Target sequence (a bacterial HTH cro/C1-type domain-containing protein): MGLILKNRLKELRARDGINQTELAKLTGVSRQTISLIERGEYTPSVIIAMKVSQVFKESLENVFSLVSTEE

Starting binder sequence (a nanobody, or VHH): QVQLVESGGGLVQAGGSLRLSCAASGSSVSNYIMGWYRQAPGKQRELVAVITTTGITAYADSVEGRSTISSDNAKNTVYLQLSSLKPEDTAVYYCNARERGRSPSEPPTNYWGQGTQVTVSS

The two are predicted to dock like this:
């Protein structure tokens, strides 16, 4: 499967002044989980992705996107 | 610009409760990530509670389970309910409004109230 989940968490955290620990508390996950999501090493559940999007007051699709790895 | 005025502080016995109020003017609280911070003598200011523009809340570990942050947009006021108060909760409590930056390269702007003293006696 040639799909990668991209995200804007680092960008949006900087915009909103929210650090990883704060985002973790707001979304009910660990700071380590937030770090893994940001680096693309963990694909969040739809519930976590929706909570993250709500923290930033953005649509899900504006925070997370699928990108093909095909040539 | 938003202006913030805290009230509801005072002297209370350990085990008691207080409700702090943060009255906002000049802009709606609904436009900001609203928060309560506190600073005890000789310590750094620390987060107590935060409520996002979408109503999502988070709390510092030290007050989890005994505090509630809420917003009343009609009164343009944010509240912090504290219960089971301990002497270590003694601090000046500050209301904060955090305005997101206009772009990812611009830092957010923070607006602060002047604080309300909470003193918890044993």
């Amino acid at each position: 499967m040639g799909l990668i989940l991209k995200n804007r968490l680092k960008e949006l955290r900087a915009r909103d002044g929210i650090n990883q620990t704060e985002l973790a508390k707001l979304t009910g996950v660990s700071r380590q989980t937030i770090s893994l999501i940001e680096r693309g090493e963990y694909t969040p559940s739809v519930i976590i992705a929706m909570k993250v999007s709500q923290v930033f007051k953005e649509s899900l699709e504006n925070v997370f996107s699928l990108v093909s790895t095909e040539e | 610009q938003v202006q913030l005025v805290e009230s509801g502080g005072g002297l209370v016995q350990a085990g008691g409760s207080l409700r702090l109020s943060c009255a906002a003017s000049g802009s709606s609280v609904s436009n900001y990530i609203m928060g309560w911070y506190r600073q005890a003598p000789g310590k750094q200011r620390e987060l107590v509670a935060v409520i996002t523009t979408t109503g999502i809340t988070a709390y510092a570990d030290s007050v989890e389970g005994r505090s509630t942050i809420s917003s009343d947009n009609a009164k343009n006021t944010v509240y912090l309910q504290l219960s089971s108060l301990k002497p270590e909760d003694t601090a000046v409590y500050y209301c904060n409004a955090r305005e997101r930056g206009r772009s990812p390269s611009e830092p957010p702007t923070n607006y602060w109230g002047q604080g309300t003293q909470v003193t918890v006696s044993s």

The target site comprises the helical residues Glu11, Ala14, Arg15, Asp16, Glu22, Lys25, Leu26, Gln54, Val55 and Phe56, together with the loop residues Gly17, Ile18, Lys57 and Glu58. Residues are numbered sequentially along each chain, not by an antibody scheme. All structures and binding changes described here are computed, not measured in the laboratory. Every replacement is made in the binder, and each design is built from and compared with the best one so far, called the working design. Initially this is the starting nanobody, which cannot be placed on the target with confidence.

Design 1 carries I33P in CDR1. Of the two, the starting nanobody and this variant, the better predicted binder is the starting nanobody. Proline removes a backbone NH and restricts the chain, which may be unwelcome here, but neither molecule has a reliable placement from which to read a cause.

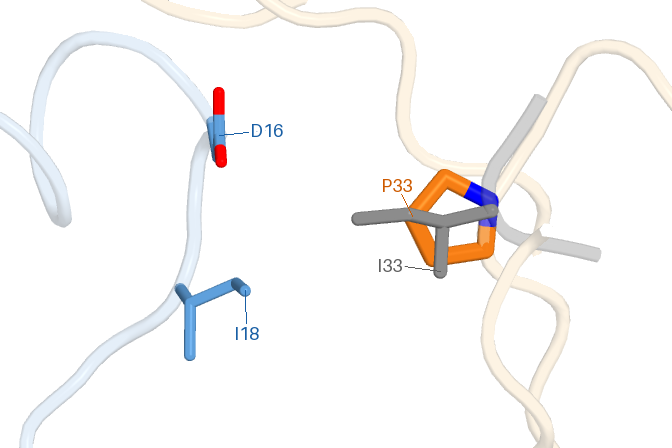
I33P with target Asp16 and Ile18; in the close-ups, the old side chain is gray, the new one orange and the target's residues blue. Only one of the repeated predictions is pictured each time, with dashes for its possible hydrogen bonds; the discussion ignores those that don't recur across predictions.

Design 2 carries R100Q in CDR3. The modelled interface is plausibly less stable after this replacement. Glutamine can still form hydrogen bonds but lacks the charge and reach of arginine. The binding mode remains uncertain, so the loss cannot be traced to a contact.

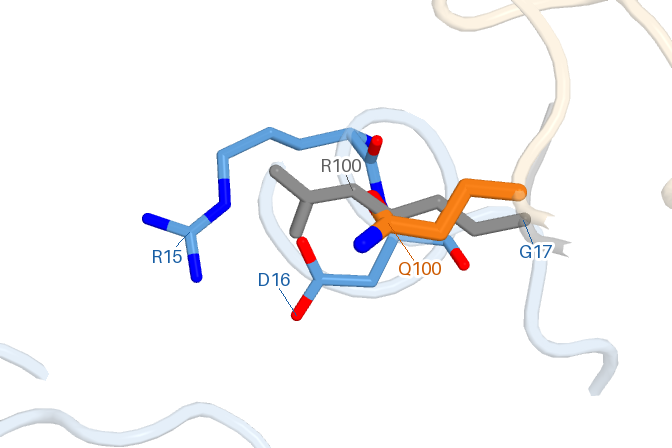
R100Q with target Arg15, Asp16 and Gly17, the old binder superposed on the new pose.

Design 3 introduces R100Y, which decreases the predicted affinity for the target. An aromatic ring thus serves no better than an amide as a substitute for binder Arg100 in this background. Again there is no dependable pose to interpret, and the starting sequence remains the working design.

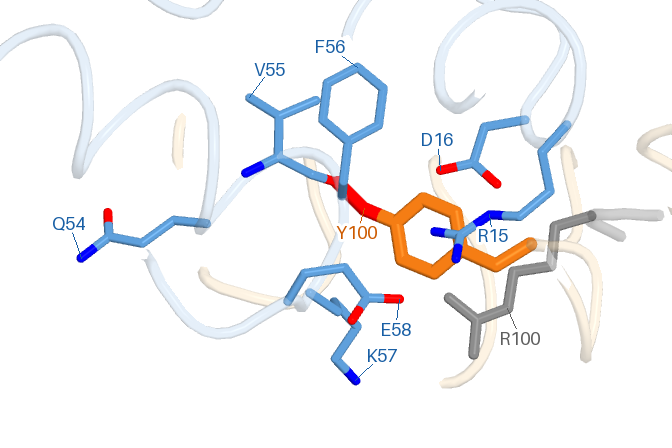
R100Y with target Arg15, Asp16 and the stretch from Gln54 to Glu58.

Design 4 carries I33M. Predicted recognition of the target is improved over the working design. The nanobody now takes up a defined position, with its Met33 resting against target Ile18. Methionine is hydrophobic like isoleucine, but unbranched and more flexible, and may adapt more easily to this nonpolar loop residue. The variant becomes the working design.

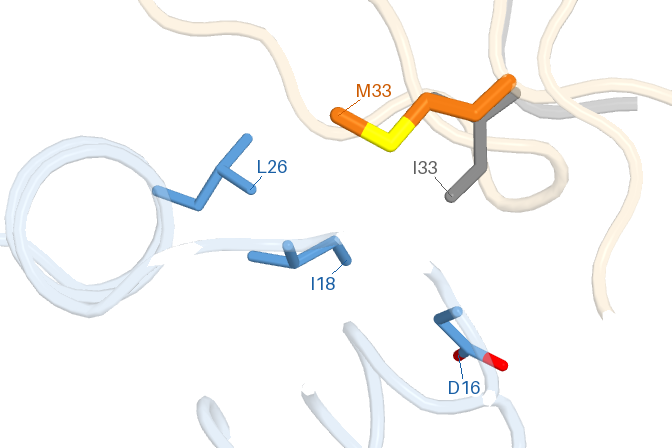
I33M with target Asp16, Ile18 and Leu26.

Design 5 applies I56L/T57Y/R100Y, a combination predicted to be roughly binding-neutral. In CDR2, Ile56 lies against target Leu26, Gln54 and Val55, whereas Leu56 meets Lys51 and Val55. Tyr57, like the threonine before it, only grazes target Lys25 and Leu26. In CDR3, Arg100 contacts target Arg15 and Asp16 and forms a salt bridge with Glu58, at the price of sitting near the like charge of Arg15. Tyr100 gives up both the bridge and the repulsion, lies against Asp16, Phe56 and Lys57, and hydrogen-bonds to the Val55 backbone.

Elsewhere, binder Thr54 gains packing against target Gln54 and Gly101 gains a backbone hydrogen bond to Asp16, while Arg98 loses its packing against Gly17. Gains and losses may cancel, and the working design is unchanged.

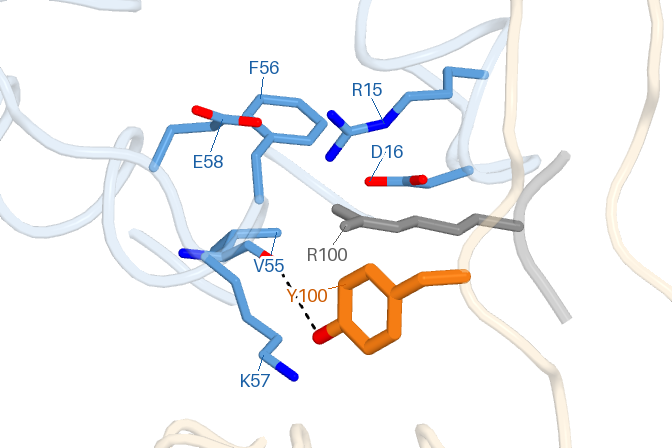
R100Y with target Arg15, Asp16, Val55, Phe56, Lys57 and Glu58.

Design 6 carries R98K in CDR3. Between this variant and the working design, the working design is expected to bind better. Lys98 preserves the contact with target Gly17 and the hydrogen bond to its backbone, but not the salt bridge that Arg98 makes with target Glu22. Positive charge alone appears insufficient: the longer arginine, with its broad guanidinium group, can probably serve both partners at once.

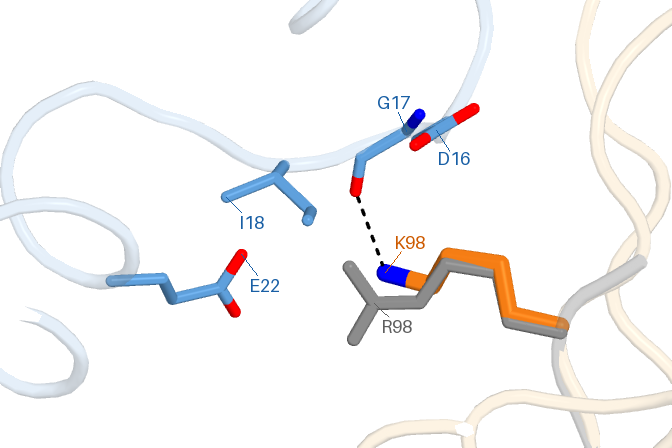
R98K with target Asp16, Gly17, Ile18 and Glu22.

Design 7 carries Y59P/R100L/G101R. The computed interface is plausibly much less stable, and the variant has no trustworthy placement. In the working design, Tyr59 of CDR2 just reaches target Lys25, Arg100 pairs with Glu58, and Gly101 makes a main-chain hydrogen bond with Arg15. The replacements constrain the CDR2 backbone, remove the charge at position 100 and add a bulky cation beside target Arg15. Any of these could contribute.

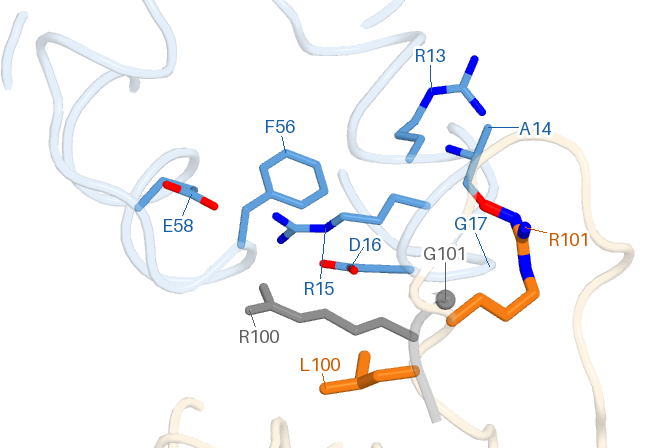
R100L/G101R with target residues including Arg15, Asp16, Phe56 and Glu58.

Design 8 introduces T54V/T57I/P108N, which lowers the predicted affinity. In CDR2, Val54 still lies against target Lys57 but, lacking a hydroxyl, loses the hydrogen bond of Thr54 to the target Gln54 backbone. Ile57 brushes only Leu26, where threonine also reached Lys25. In CDR3, Asn108 keeps the proline's contacts with target Asp16 and Gly17 and adds hydrogen bonds to the backbones of Ala14 and Arg15, while Arg100 gains a salt bridge with Asp16. These additional polar contacts do not yield a better design. The lost hydroxyl is one possible reason, although it is not tested alone.

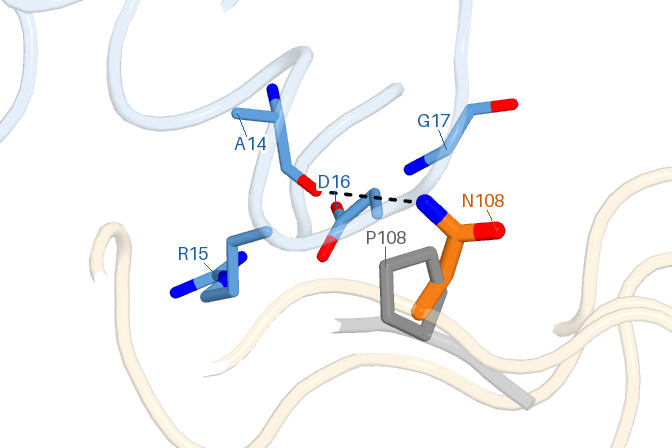
P108N with target Ala14, Arg15, Asp16 and Gly17.

Design 9 carries P107G in CDR3. Modelled recognition of the target is greatly improved over the working design. Pro107 has no persistent contact with the target, Gly107 only skims Ala14 and Arg15, and binder Arg98 loses its packing against Gly17, so the contacts do not account for the size of the gain. A reasonable inference is that glycine relaxes a rigid Pro107–Pro108 segment and lets the loop settle against the target helix. This variant becomes the working design.

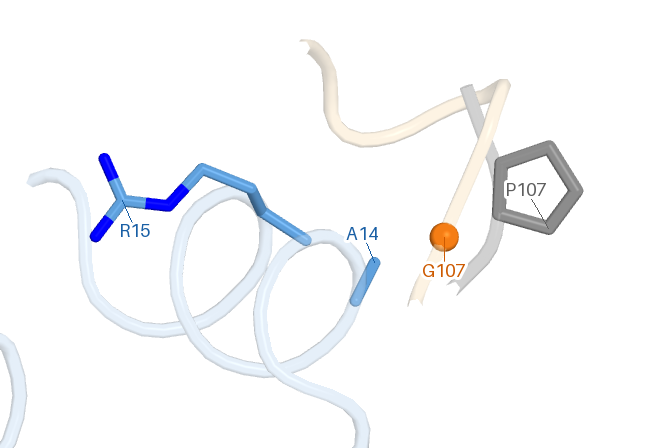
P107G with target Ala14 and Arg15.

Design 10 applies A58G/E99K/P108A, which is predicted to favor binding. Direct contact at the replaced positions actually shrinks. In CDR2, Ala58 sits against target Lys25 and Leu26, which Gly58 hardly reaches, and in CDR3 Ala108 keeps the contact with Asp16 but not with Gly17. Neither Glu99 nor Lys99 engages the target consistently.

The new contacts arise elsewhere. Framework Tyr37 hydrogen-bonds to target Glu22, framework Leu47 lies against the same residue, and Val50 of CDR2 meets Leu26, although Arg100 loses its salt bridge with target Glu58. Smaller side chains may let the body of the nanobody seat differently, but no single replacement can be credited. All three are carried into the working design.

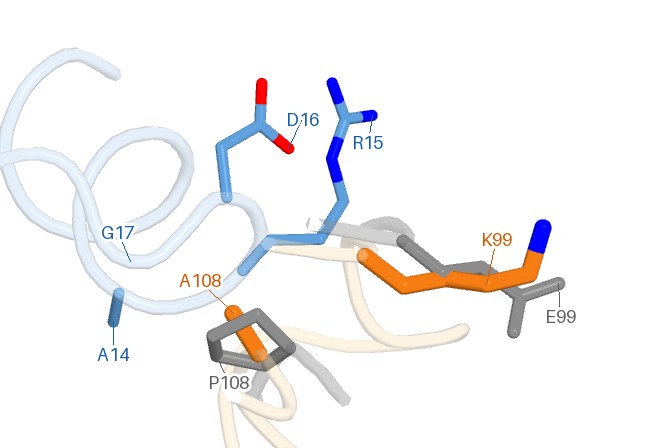
P108A and E99K with target Ala14, Arg15, Asp16 and Gly17.

Design 11 carries P104Y in CDR3. Of the variant and the working design, the stronger predicted binder is the working design. Proline and tyrosine both lie against target Glu11 and Arg15, so the contacts alone do not explain the difference. The compact proline ring may fit this helical surface better or help hold the loop in shape.

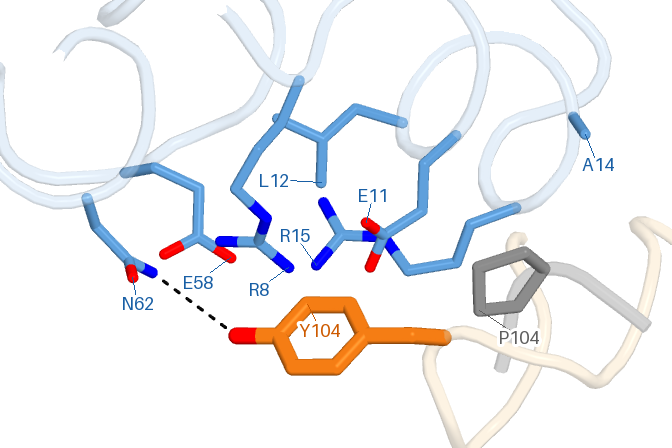
P104Y with target residues including Glu11, Ala14, Arg15 and Glu58.

Design 12 carries M33I/G58A/G107P, restoring three starting residues. The modelled interface is plausibly far less stable. Ile33 still touches target Ile18, Ala58 regains fuller contact with Lys25 and Leu26, and Pro107 skims Ala14 and Arg15 as glycine does. However, binder Leu47 loses contact with target Glu22, and Pro104 with Arg15. These more distant losses suggest a poorer overall fit, although the three reversions cannot be separated here.

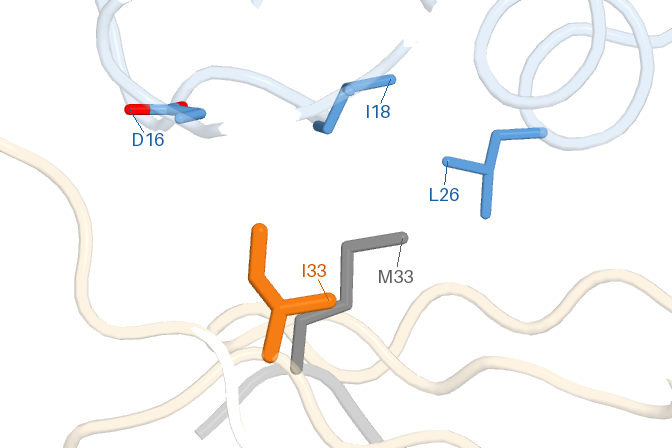
M33I with target Asp16, Ile18 and Leu26.

Design 13 introduces T53Y/R100P/G101E, which sharply decreases the computed affinity and leaves the binding mode unresolved. In the working design, Thr53 of CDR2 hydrogen-bonds to target Lys57. Arg100 lies along Arg15 and Asp16 and now hydrogen-bonds to the Phe56 backbone, while Gly101 pairs with the Arg15 backbone. A large ring, a proline that cannot donate hydrogen bonds and an acid in place of glycine could each disturb these interactions.

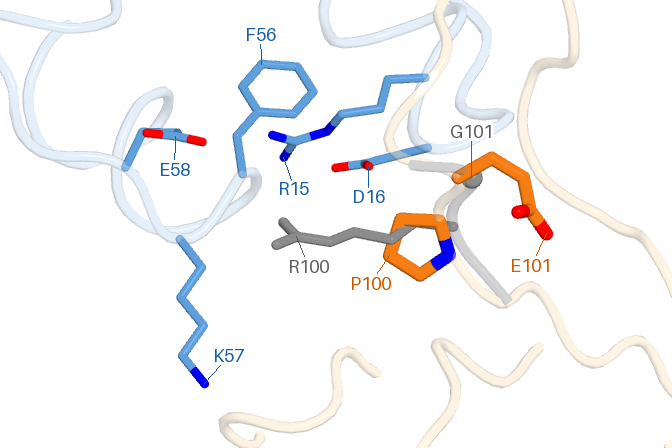
R100P/G101E with target Arg15, Asp16, Phe56, Lys57 and Glu58.

Design 14 carries R100L alone. Predicted recognition is much poorer than in the working design. Leu100 retains only the contact with target Asp16, losing both the packing against Arg15 and the hydrogen bond to the Phe56 backbone. Binder Pro104 also parts from Arg15. The long, hydrogen-bonding arginine side chain appears to be worth more than any repulsion from the target's nearby positive charge.

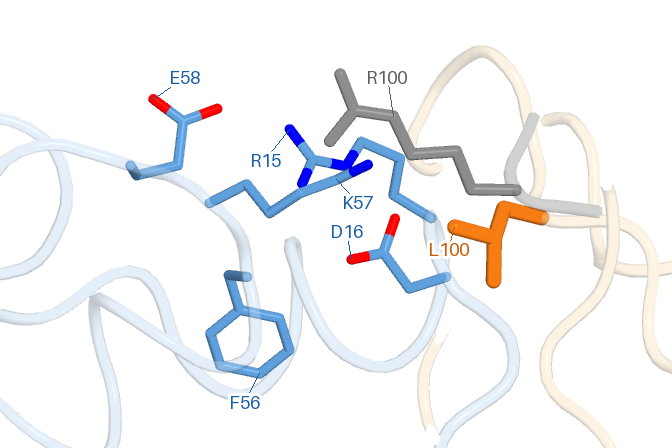
R100L with target Arg15, Asp16, Phe56, Lys57 and Glu58.

Design 15 applies R100H, which is expected to disfavor binding. Like leucine, His100 contacts only target Asp16. It can donate a hydrogen bond but is probably too short to reach the Phe56 backbone. The penalty is smaller than with leucine, perhaps because a polar ring suits these charged surroundings better and binder Pro104 keeps its contact with Arg15.

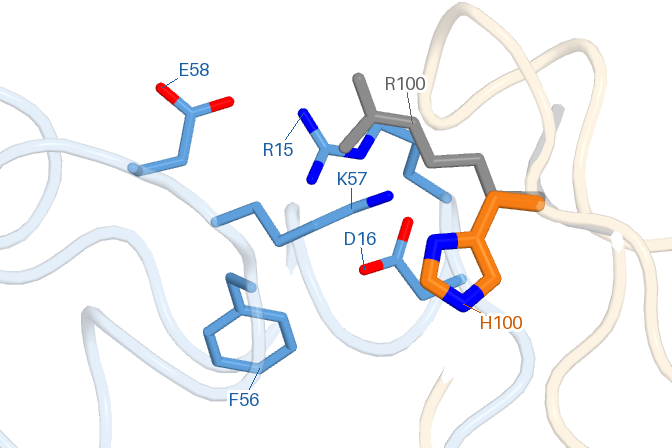
R100H with target Arg15, Asp16, Phe56, Lys57 and Glu58.

Design 16 carries Y59L in CDR2. Neither the variant nor the working design is clearly the better binder in the prediction. Both side chains make only marginal contact with target Lys25, suggesting that the aromatic ring and its hydroxyl add little at this edge of the interface. Tyr59 is retained.

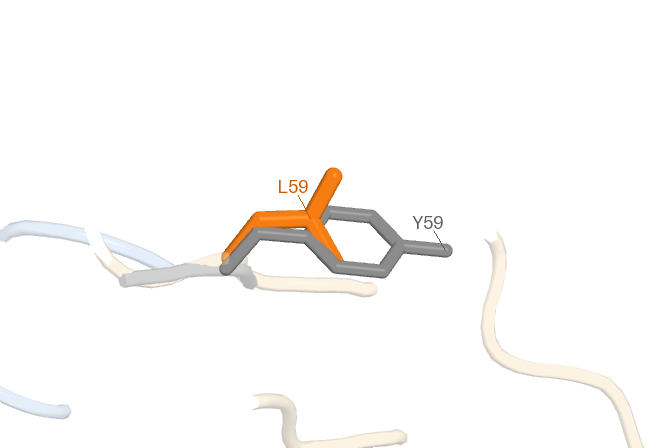
Y59L, with no target residue close enough to be drawn.

Design 17 carries G58E. The predicted interface is plausibly much less stable, and the nanobody can no longer be positioned reliably. Binder Gly58 lies at the limit of contact with target Lys25 and Leu26. Glutamate might seem a natural partner for that lysine, but probably finds too little room, and would bring a charge close to the nonpolar Leu26.

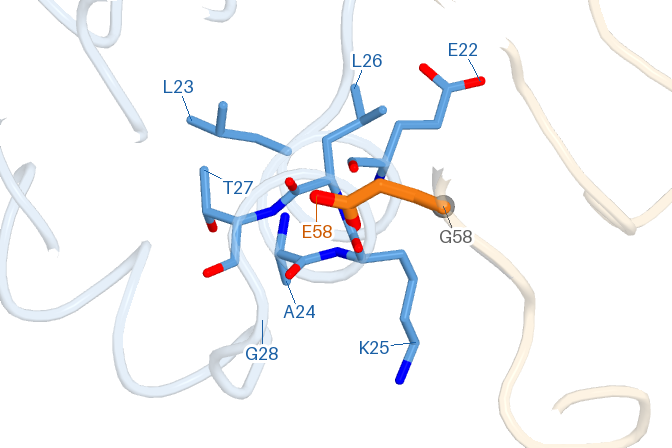
G58E with target residues including Glu22, Lys25 and Leu26, the variant superposed on the earlier design's pose.

Design 18 introduces M33I on its own, which greatly decreases the predicted affinity. Both residues contact target Ile18. With isoleucine, binder Ala108 gains a main-chain hydrogen bond to target Ala14, but Pro104 loses Arg15, as in design 12. The branched side chain may therefore alter how CDR3 sits. Together with design 4, this shows a predicted preference for methionine in two backgrounds, and suggests that this reversion could explain much of the loss in design 12.

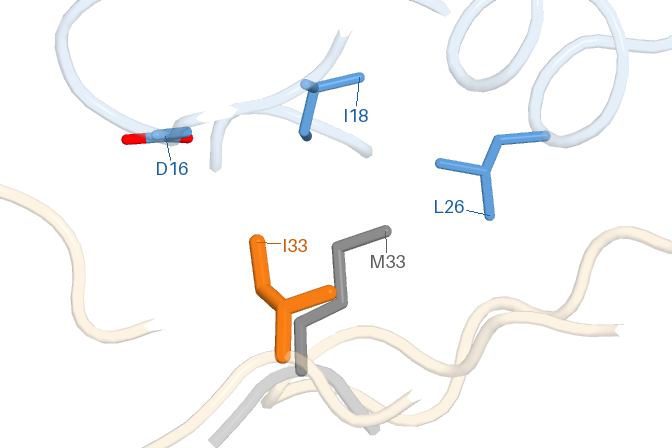
M33I with target Asp16, Ile18 and Leu26.

Design 19 carries T57R/G58Y/P104A. Computed recognition is far poorer than in the working design, and no dependable pose emerges. Thr57 and Gly58, which lightly touch target Lys25 and Leu26, give way to large side chains, one with the same charge as Lys25. Alanine replaces the proline ring that rests on target Glu11 and Arg15. Crowding at position 58 would agree with design 17, but the individual effects are unknown.

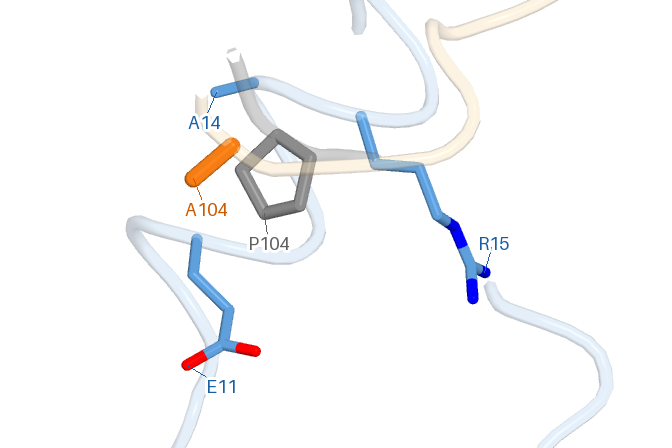
P104A with target Glu11, Ala14 and Arg15, the variant superposed on the earlier design's pose.

The best design overall is design 10, which differs from the start by I33M/A58G/E99K/P107G/P108A. It is predicted to bind far better than the starting nanobody, and its interface is modelled with confidence.

Final binder sequence: QVQLVESGGGLVQAGGSLRLSCAASGSSVSNYMMGWYRQAPGKQRELVAVITTTGITGYADSVEGRSTISSDNAKNTVYLQLSSLKPEDTAVYYCNARKRGRSPSEGATNYWGQGTQVTVSS

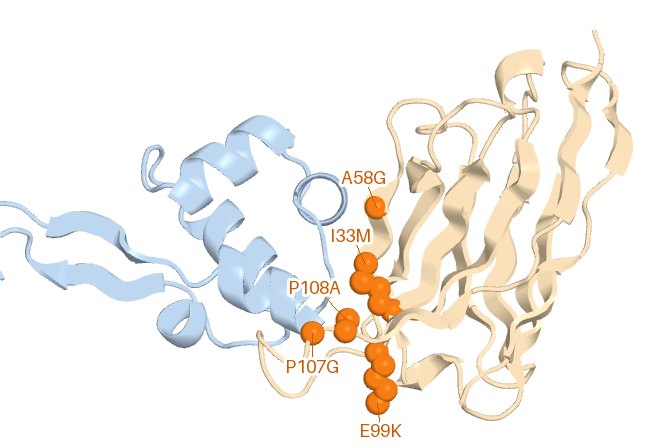
The whole final complex, with the target pale blue, the binder pale orange and the side chains that differ from the start as orange spheres.

For this target, the predictions favor a binder with a flexible, unbranched hydrophobic side chain, Met33, against target Ile18, and a long arginine at each of two CDR3 positions. Arg98 links the target's Gly17 backbone and Glu22, while Arg100 runs along Arg15 and Asp16 to the Phe56 backbone. The rest of CDR3 is best kept compact, with Gly101 and Pro104 at target Arg15 and Ala108 at Asp16. Glycine is strongly preferred to proline at position 107, probably for its backbone freedom.

In the final model, binder Val50, Thr52 and Ile56 cover target Leu26, with Ile56 extending to Gln54 and Val55, and the small polar Thr53 and Thr54 meet Lys57. The framework also takes part, with Tyr37 and Leu47 at target Glu22 and Asp61 in a salt bridge with Lys25. Most of these residues are not varied singly, so their roles rest on the modelled structure. Position 58 appears to need a very small residue, whereas position 59 accepts leucine as readily as tyrosine.

The predictions argue against isoleucine or proline at position 33, lysine at 98, shorter or uncharged substitutes for Arg100, tyrosine at 104, proline at 107, and large or acidic side chains at 58. They also caution against judging a replacement by added contacts alone, since the favored designs seem to owe more to how the loops and framework fit the target as a whole.